The starting design is a 72-residue minibinder against an anti-sigma factor from Microvirga aerophila.

Target sequence: MLGFLLGWSVRNFDIPPLGASAQVRALKHDATSAHRLLAAGGLASAFLTAEEAQLQRWVQRRVGGSFKIPDLSEFGMRFMGGQILPYKQDNAVALLLYRDDKGGRVTVYLRAGEHGQTRLHSARLDDTLVFYWLDSRCGYVVAAAPDLERLSNIAKAVYDYFERPSDDGARL

Starting design: MKEMLEKEGFELKELRVVNKKNLILFIKVKDLKTKKIYEFGQNFDGNPSPDEIIKDFEEFLKEELEEIKERQ

Predicted complex (target, then binder):
């Protein structure tokens, strides 16, 4: 009797971990700040000097699993560069910048050490629209100027890239 | 949903369904106290029922509205 009630309660109680909303809040704001710095151009772009293969290897060692620079060419977006920055003691942030022919900029922000499982969400923070989610490995944000339909398509492609089942970390 | 927003001090300004490959509900609300506009969205993969979509979106929205109030 008691074991049944306890087991029933545990199965029906799927509550996110304490602090999940604070993690998401920080993720959104930190990624938006990074986007604004990178979108301003000038000195910010000078930090995006990592080679593509080095980015992929470095992130794979830090976050585990397979990581490749998402190919956004179907949206007219060209990868411009990226960087890895330390985040807290044991984790990292990967920053990726894309640009189209009209000077539009999209940033992809990955933060290792985040834990969660969310749907693909969006929010507007002033002049920046972000699409974001958490999985068991990272927090992810795709940020750009507020063009909902265009960014939703780009963000969905990035989301599908990271959330799709893949071969044992094989290159894509 | 309109009634929940009004009870929380917000006015519904826009609700859009963006359905290119997956369903995205996107909402624009006005905080009646500060007059600021806020925009949020949630994507729904698979084929959840209409009731599941509404429930999940309202829970998400309540959390976002509470965060806005706490920052004020």
């Amino acid at each position: 009797m008691l074991g049944f009630l306890l087991g029933w309660s545990v199965r029906n109680f799927d509550i996110p971990p304490l602090g999940a909303s604070a993690q998401v809040r920080a993720l959104k704001h930190d990624a938006t700040s990074a986007h604004r710095l990178l979108a301003a151009g000038g000195l910010a772009s000078a930090f995006l000097t990592a080679e593509e293969a080095q980015l992929q290897r470095w992130v794979q060692r830090r976050v585990g699993g397979s990581f490749k620079i998402p190919d956004l060419s179907e949206f007219g977006m060209r990868f411009m560069g990226g960087q890895i920055l330390p985040y807290k003691q044991d984790n990292a942030v990967a920053l990726l910048l894309y640009r189209d022919d009209k000077g539009g900029r999209v940033t992809v922000y990955l933060r290792a050490g985040e834990h969660g499982q969310t749907r693909l969400h969006s929010a507007r923070l002033d002049d920046t629209l972000v699409f974001y989610w958490l999985d068991s490995r990272c927090g992810y944000v795709v940020a750009a100027a507020p063009d909902l339909e265009r960014l939703s398509n780009i963000a969905k492609a990035v989301y599908d890239y990271f959330e799709r089942p893949s071969d044992d970390g094989a290159r894509l | 949903m309109k009634e929940m927003l009004e009870k929380e001090g917000f006015e519904l300004k826009e609700l859009r369904v963006v359905n290119k490959k997956n369903l995205i509900l996107f909402i624009k609300v006005k905080d009646l106290k500060t007059k600021k506009i806020y925009e949020f969205g949630q994507n729904f993969d698979g084929n959840p029922s209409p009731d599941e979509i509404i429930k999940d979106f309202e829970e998400f929205l309540k959390e976002e509205l509470e965060e806005i109030k706490e920052r004020q």

Nothing here has been measured: every structure and every effect on binding is a model's prediction.

The binder lays its third strand alongside a target strand and its adjoining loop. Binder Glu39, Gly41 and Asn43 form backbone hydrogen bonds with target Arg124, Ser122 and Leu120, respectively. Binder Val18 and Phe26 rest against target Leu148, while binder Gln42 and Phe60 meet target His121. From the binder's second helix, Asp56, Glu64 and Glu67 form salt bridges with target Arg119, Lys28 and Arg25. Each mutant is built on the running best, initially this design.

## Mutant 1: N22H and N43L

When N22H and N43L are introduced, predicted binding improves. In a binder loop, His22 keeps the contact with target Lys156 and adds Asn153. Binder Leu43 retains the backbone bond and packing with target Leu120 and also reaches Lys156, whose long hydrocarbon stem plausibly suits leucine. Either swap could be responsible, and both are carried forward.

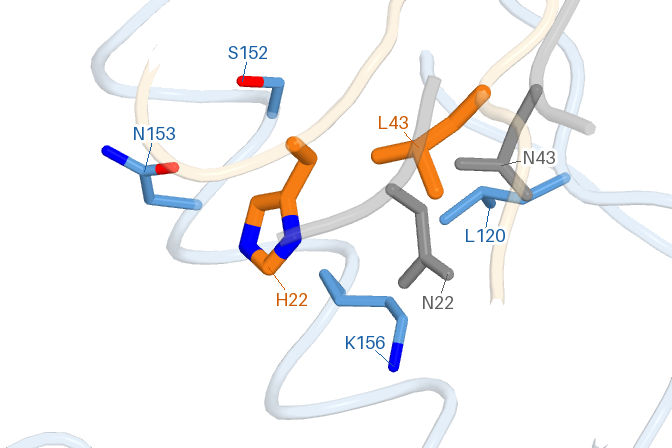
N43L and N22H beside target Leu120, Asn153 and Lys156, with old side chains gray, new ones orange and target residues blue. These views use one predicted model apiece and draw its polar contacts as dashes; the text goes by what most predictions agree on, which may be fewer bonds.

## Mutant 2: K20Q and E64L

Set against the running best, K20Q with E64L is predicted to underperform. Two salt bridges disappear: binder Lys20 to target Glu149, and binder Glu64 to target Lys28. The neutral replacements only graze target Glu149 and Tyr132, probably too little compensation. Neither is kept.

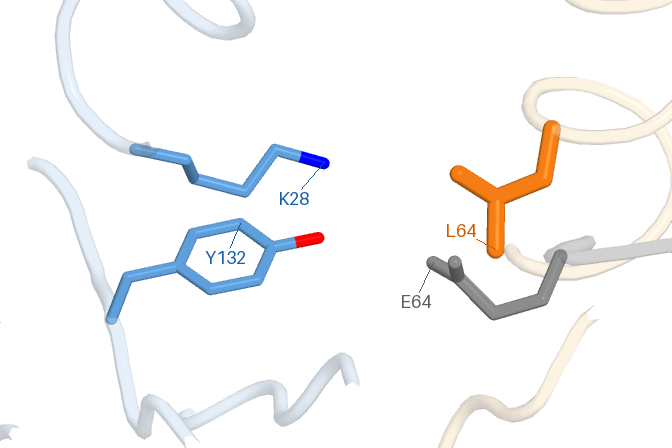
E64L with target Lys28 and Tyr132.

## Mutant 3: K21R, G41T and E70K

The K21R, G41T and E70K swaps seem to hurt predicted binding badly. Previously, binder Lys21 touched target Asn153, binder Glu70 touched target Leu18, and binder Gly41 hydrogen-bonded to target Ser122. The mutant cannot be placed reliably, so its contacts are unknown. A branched threonine may crowd the strand pairing where glycine fits, though the swaps are not separated. All are dropped.

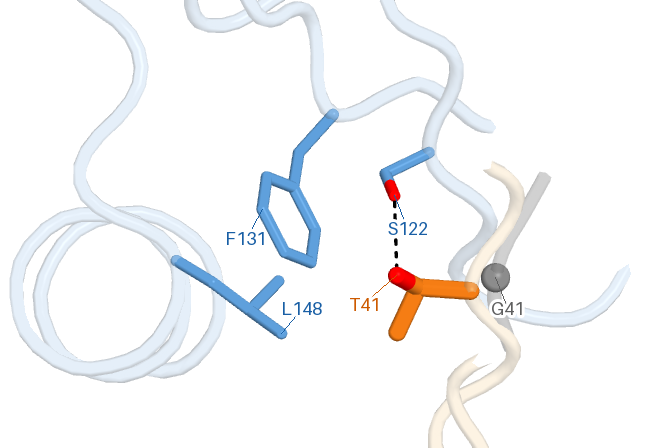
G41T with target Ser122, Phe131 and Leu148.

## Mutant 4: F60W and R71Q

Engineered into the running best, F60W and R71Q roughly preserve modelled binding. Binder Trp60 lies against target His121 as phenylalanine did and adds a hydrogen bond, but binder Gln42 loses its own bond to that histidine. Binder Gln71 stays against target Arg25 without arginine's like charge. The trade brings no evident gain and is not adopted.

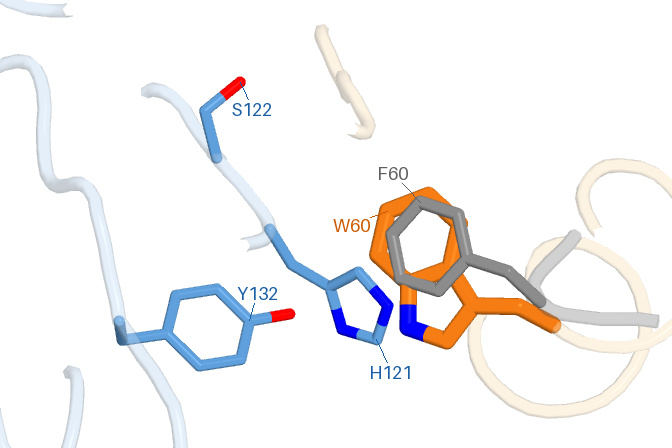
F60W with target His121, Ser122 and Tyr132.

## Mutant 5: G41V and Q42I

After G41V and Q42I, the binder is expected to lose much of its affinity. No trustworthy pose replaces the one in which binder Gly41 bonded to target Ser122 and binder Gln42 met target Arg119 and His121. A branched residue at position 41 again accompanies a collapse, suggesting a lack of room, although losing glutamine may contribute. Both swaps are discarded.

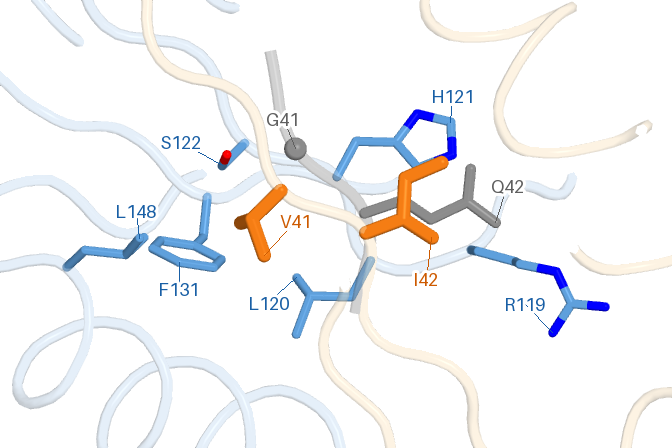
G41V and Q42I with target Arg119, His121, Ser122 and Phe131.

## Mutant 6: E39D and L43I

The E39D and L43I mutant is predicted to bind far more weakly than the running best. Both positions keep their backbone bonds; binder Asp39 even gains a salt bridge with target Arg124, and binder Ile43 adds target Phe131. Elsewhere, however, binder His22, Ile24 and Asp45 lose packing against target Asn153, Ser152 and Lys156. The shorter acid or the altered branching may seat the binder less well against that helix. Neither is kept.

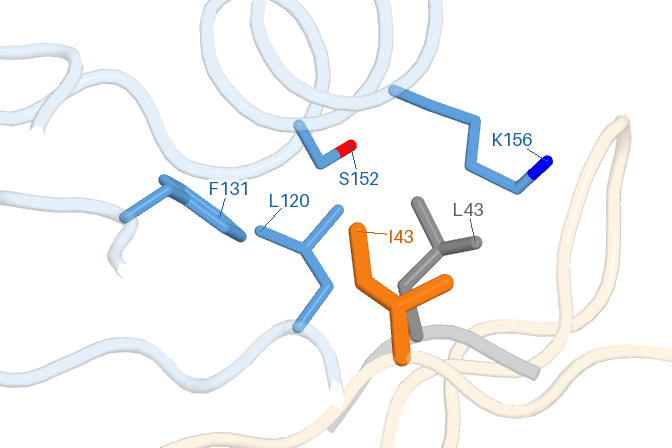
L43I with target Leu120, Phe131, Ser152 and Lys156.

## Mutant 7: R16D and K21R

When R16D and K21R are introduced, computed binding holds steady. Binder Arg21 still meets target Asn153 and adds a salt bridge to Glu74. Meanwhile, binder position 16 loses its faint touch on target Leu148, and binder Gln42 its hydrogen bond to target His121. These effects may cancel, and the running best stands.

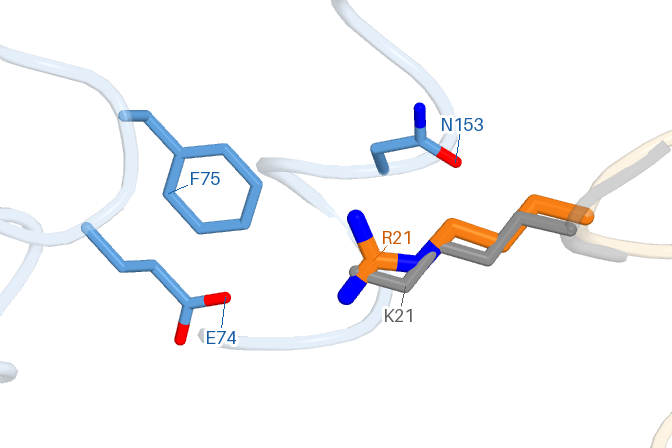
K21R with target Glu74, Phe75 and Asn153.

## Mutant 8: K21I and D56A

With K21I and D56A, predicted binding falls short of the running best. Binder Ala56 cannot form aspartate's salt bridge with target Arg119. Binder Ile21 scarcely reaches target Asn153, which lysine rested against, and binder His22 loses that contact too. Either site could account for the decline, and both swaps are dropped.

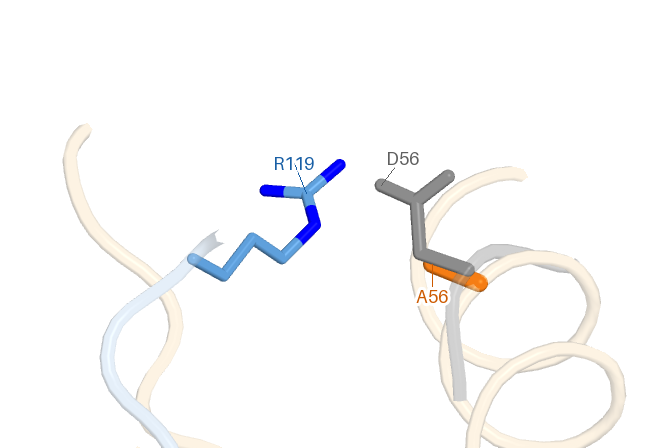
D56A with target Arg119.

## Mutant 9: E39L and E70D

The E39L and E70D swaps appear to do heavy damage to modelled binding. Binder Leu39 keeps the backbone bond and packing with target Arg124 but offers no complementary charge, and the shorter binder Asp70 lets go of target Leu18. Binder Gly41 also loses one bond to target Ser122, and packing at target Ser152 and Asn153 thins. New contacts with target Phe131 and His29 apparently cannot compensate, so the mutant is set aside.

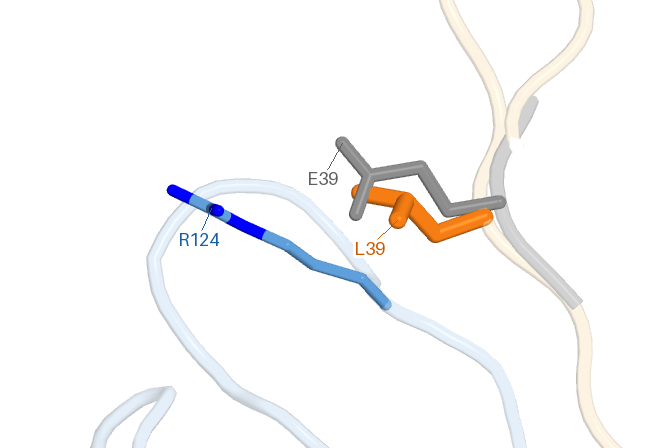
E39L with target Arg124.

## Mutant 10: I24W and D56E

Built into the running best, I24W and D56E tighten predicted binding. On the binder's second strand, Ile24 met only target Ser152, whereas tryptophan also spans Leu120 and Phe131, plausibly burying more nonpolar surface. Binder Glu56 preserves the salt bridge with target Arg119.

The pose shifts: binder Phe26 gains target Phe131 and binder Asp45 pairs with target Arg119, while some packing at target Glu149, Asn153 and Lys156 is lost. The swaps share the credit, and both are carried forward.

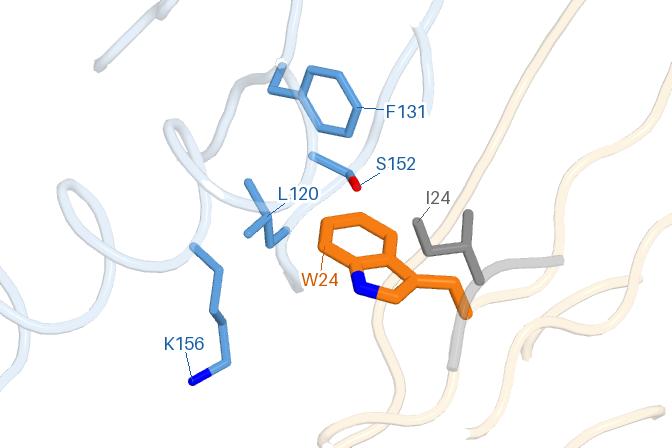
I24W with target Leu120, Phe131, Ser152 and Lys156.

## Mutant 11: N19R and K55A

After N19R and K55A, expected affinity is level with the running best. Neither binder position holds a lasting target contact before or after. A hydrogen bond appears between binder His22 and target Lys156 without evident benefit, and the swaps are not kept.

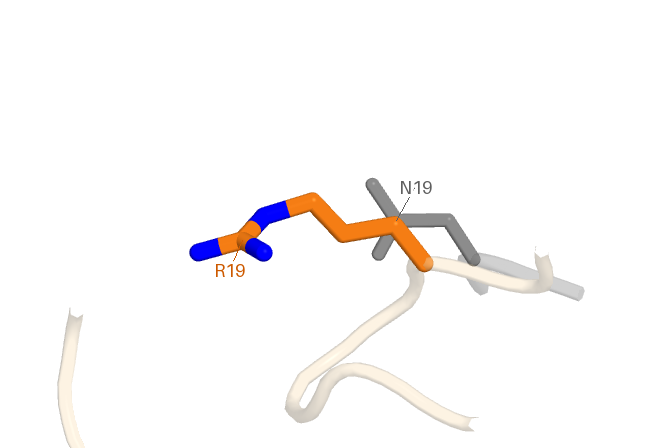
N19R, with no target residue near enough to draw.

## Mutant 12: L15M, V17L and E63D

The L15M, V17L and E63D mutant is expected to bind more strongly than the running best. Positions 15 and 17, on the binder's first strand, remain without regular target contact, and binder position 63 only brushes target Ser21 with either acid. The contacts do not explain the gain. All three swaps are carried forward.

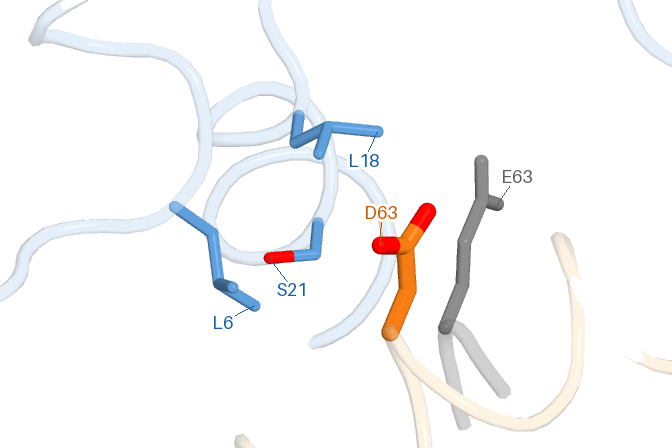
E63D with target Leu6, Leu18 and Ser21.

## Mutant 13: H22N and F26E

When H22N and F26E are introduced, predicted binding declines sharply. Binder position 22, back to asparagine, still meets target Lys156. Binder Glu26 keeps target Leu148 but loses Phe131, binder Trp24 loses target Ser152, and the binder's second helix rearranges its contacts. A likely cost is stripping water from a charge placed beside nonpolar residues, though the reversion may also matter. Neither swap stays.

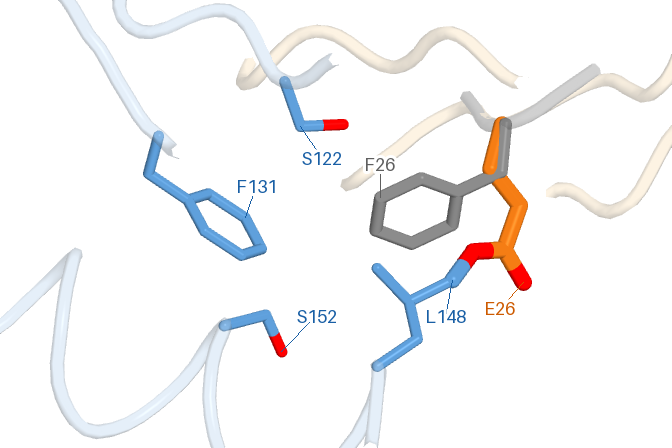
F26E with target Ser122, Phe131, Leu148 and Ser152.

## Mutant 14: E39A and E64R

The pair E39A and E64R trails the running best by a wide computed margin. Binder Ala39 retains the backbone bond to target Arg124 but loses the packing and salt bridge that glutamate now makes. Binder Arg64 puts a positive charge beside target Lys28, where there was a salt bridge. Both swaps plausibly spoil the charge match, and both are discarded.

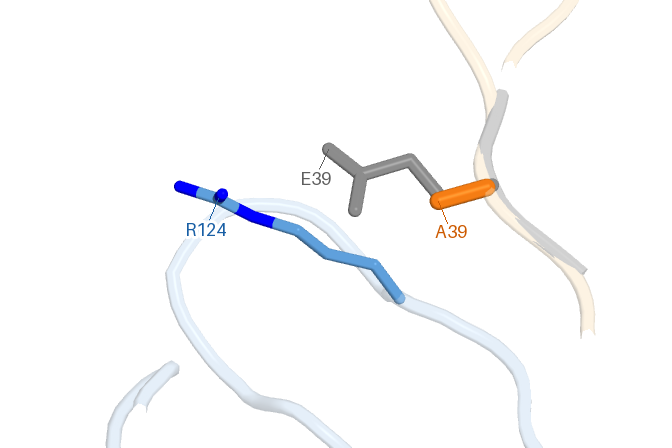
E39A with target Arg124.

## Mutant 15: R16T and E56T

The R16T and E56T swaps seem to hurt modelled binding. Binder position 16 gives up only a glancing contact with target Leu148. Binder Thr56 still touches target Arg119, but that arginine loses its salt bridges to binder positions 56 and 45. New charge pairs at target Lys28 and Arg25 apparently fail to make up for this, and the running best stands.

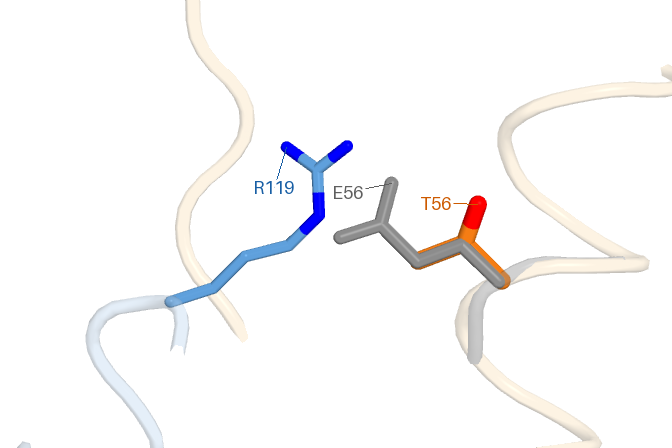
E56T with target Arg119, the old binder laid onto the new pose.

## Mutant 16: D45E and K69R

Added to the running best, D45E and K69R tighten computed binding. Binder loop position 45 gives up its salt bridge with target Arg119 and now sits near the like-charged target Asp160, which would ordinarily be unfavorable. Binder position 69 has no persistent target contact either way. The contacts leave this improvement unexplained, and both swaps are carried forward.

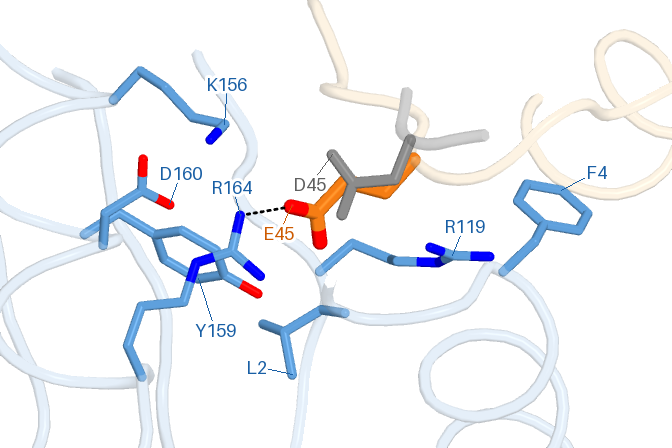
D45E with target Arg119, Lys156, Tyr159, Asp160 and Arg164.

## Mutant 17: E70D and R71N

After E70D and R71N, predicted affinity is about unchanged. Neither acid at binder position 70 engages the target consistently. Binder Asn71 keeps the contact with target Arg25 while removing a like charge, as glutamine did earlier, so that repulsion probably costs little. The swaps are not adopted.

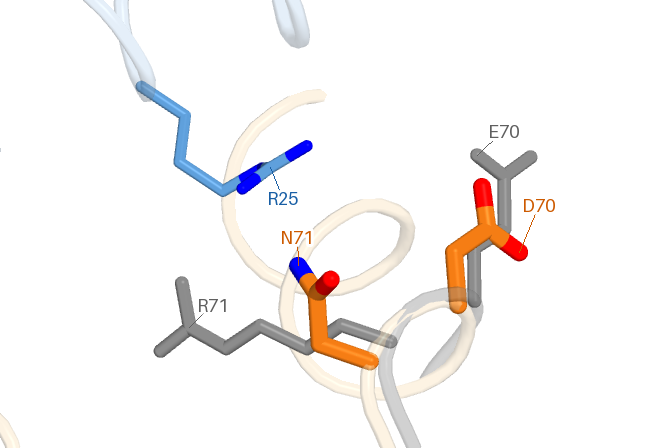
R71N and E70D with target Arg25.

## Mutant 18: P48W and F60D

The P48W and F60D mutant is expected to bind more weakly than the running best. Binder Trp48 just grazes target Arg119, where proline had no regular contact. Binder Asp60 stays against target His121 and gains a salt bridge to Arg119, but amid other rearrangements binder Phe26 loses target Phe131. Giving up an aromatic ring, or proline's rigidity in the loop, may outweigh the new contacts. Neither swap is kept.

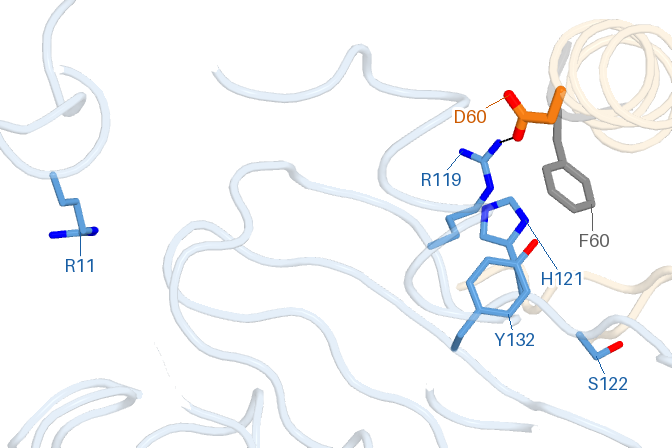
F60D with target Arg119, His121 and Tyr132.

## What this target wants

The best design overall is mutant 16, predicted to bind far better than the start and with a confidently modelled interface. It carries L15M, V17L, N22H, I24W, N43L, D45E, D56E, E63D and K69R.

Final design: MKEMLEKEGFELKEMRLVNKKHLWLFIKVKDLKTKKIYEFGQLFEGNPSPDEIIKEFEEFLKDELEEIRERQ

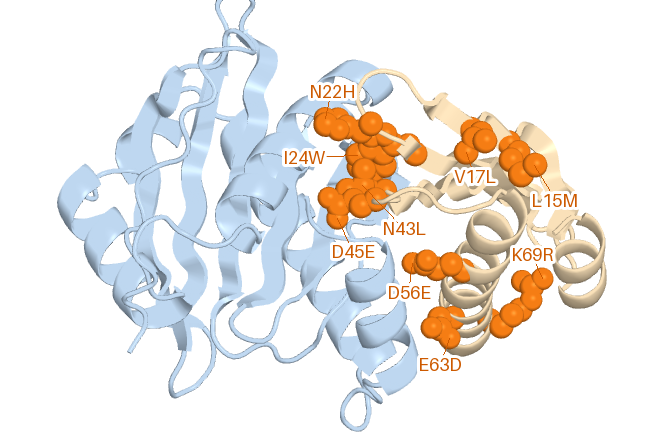
The whole final complex, with the target pale blue, the binder pale orange and side chains that differ from the start as orange spheres.

Because the swaps come in groups, preferences at single positions are inferences. The predictions favor a binder strand paired with target Leu120, Ser122 and Arg124, carrying Glu39, Gly41, Gln42 and Leu43. Beside it, they favor aromatic binder Trp24 and Phe26 over the nonpolar patch of target Leu120, Phe131 and Leu148, with binder His22 against target Lys156. Along the binder's second helix, they favor an aromatic ring at 60 for target His121, and acids at 56 and 64 for target Arg119 and Lys28.

The predictions argue against branched side chains at binder position 41, replacing Glu39 even with aspartate, putting acids at 26 or 60, and removing the negative charge at 56 or 64. An extra salt bridge is no guarantee of better predicted binding, especially when existing packing is lost along the way.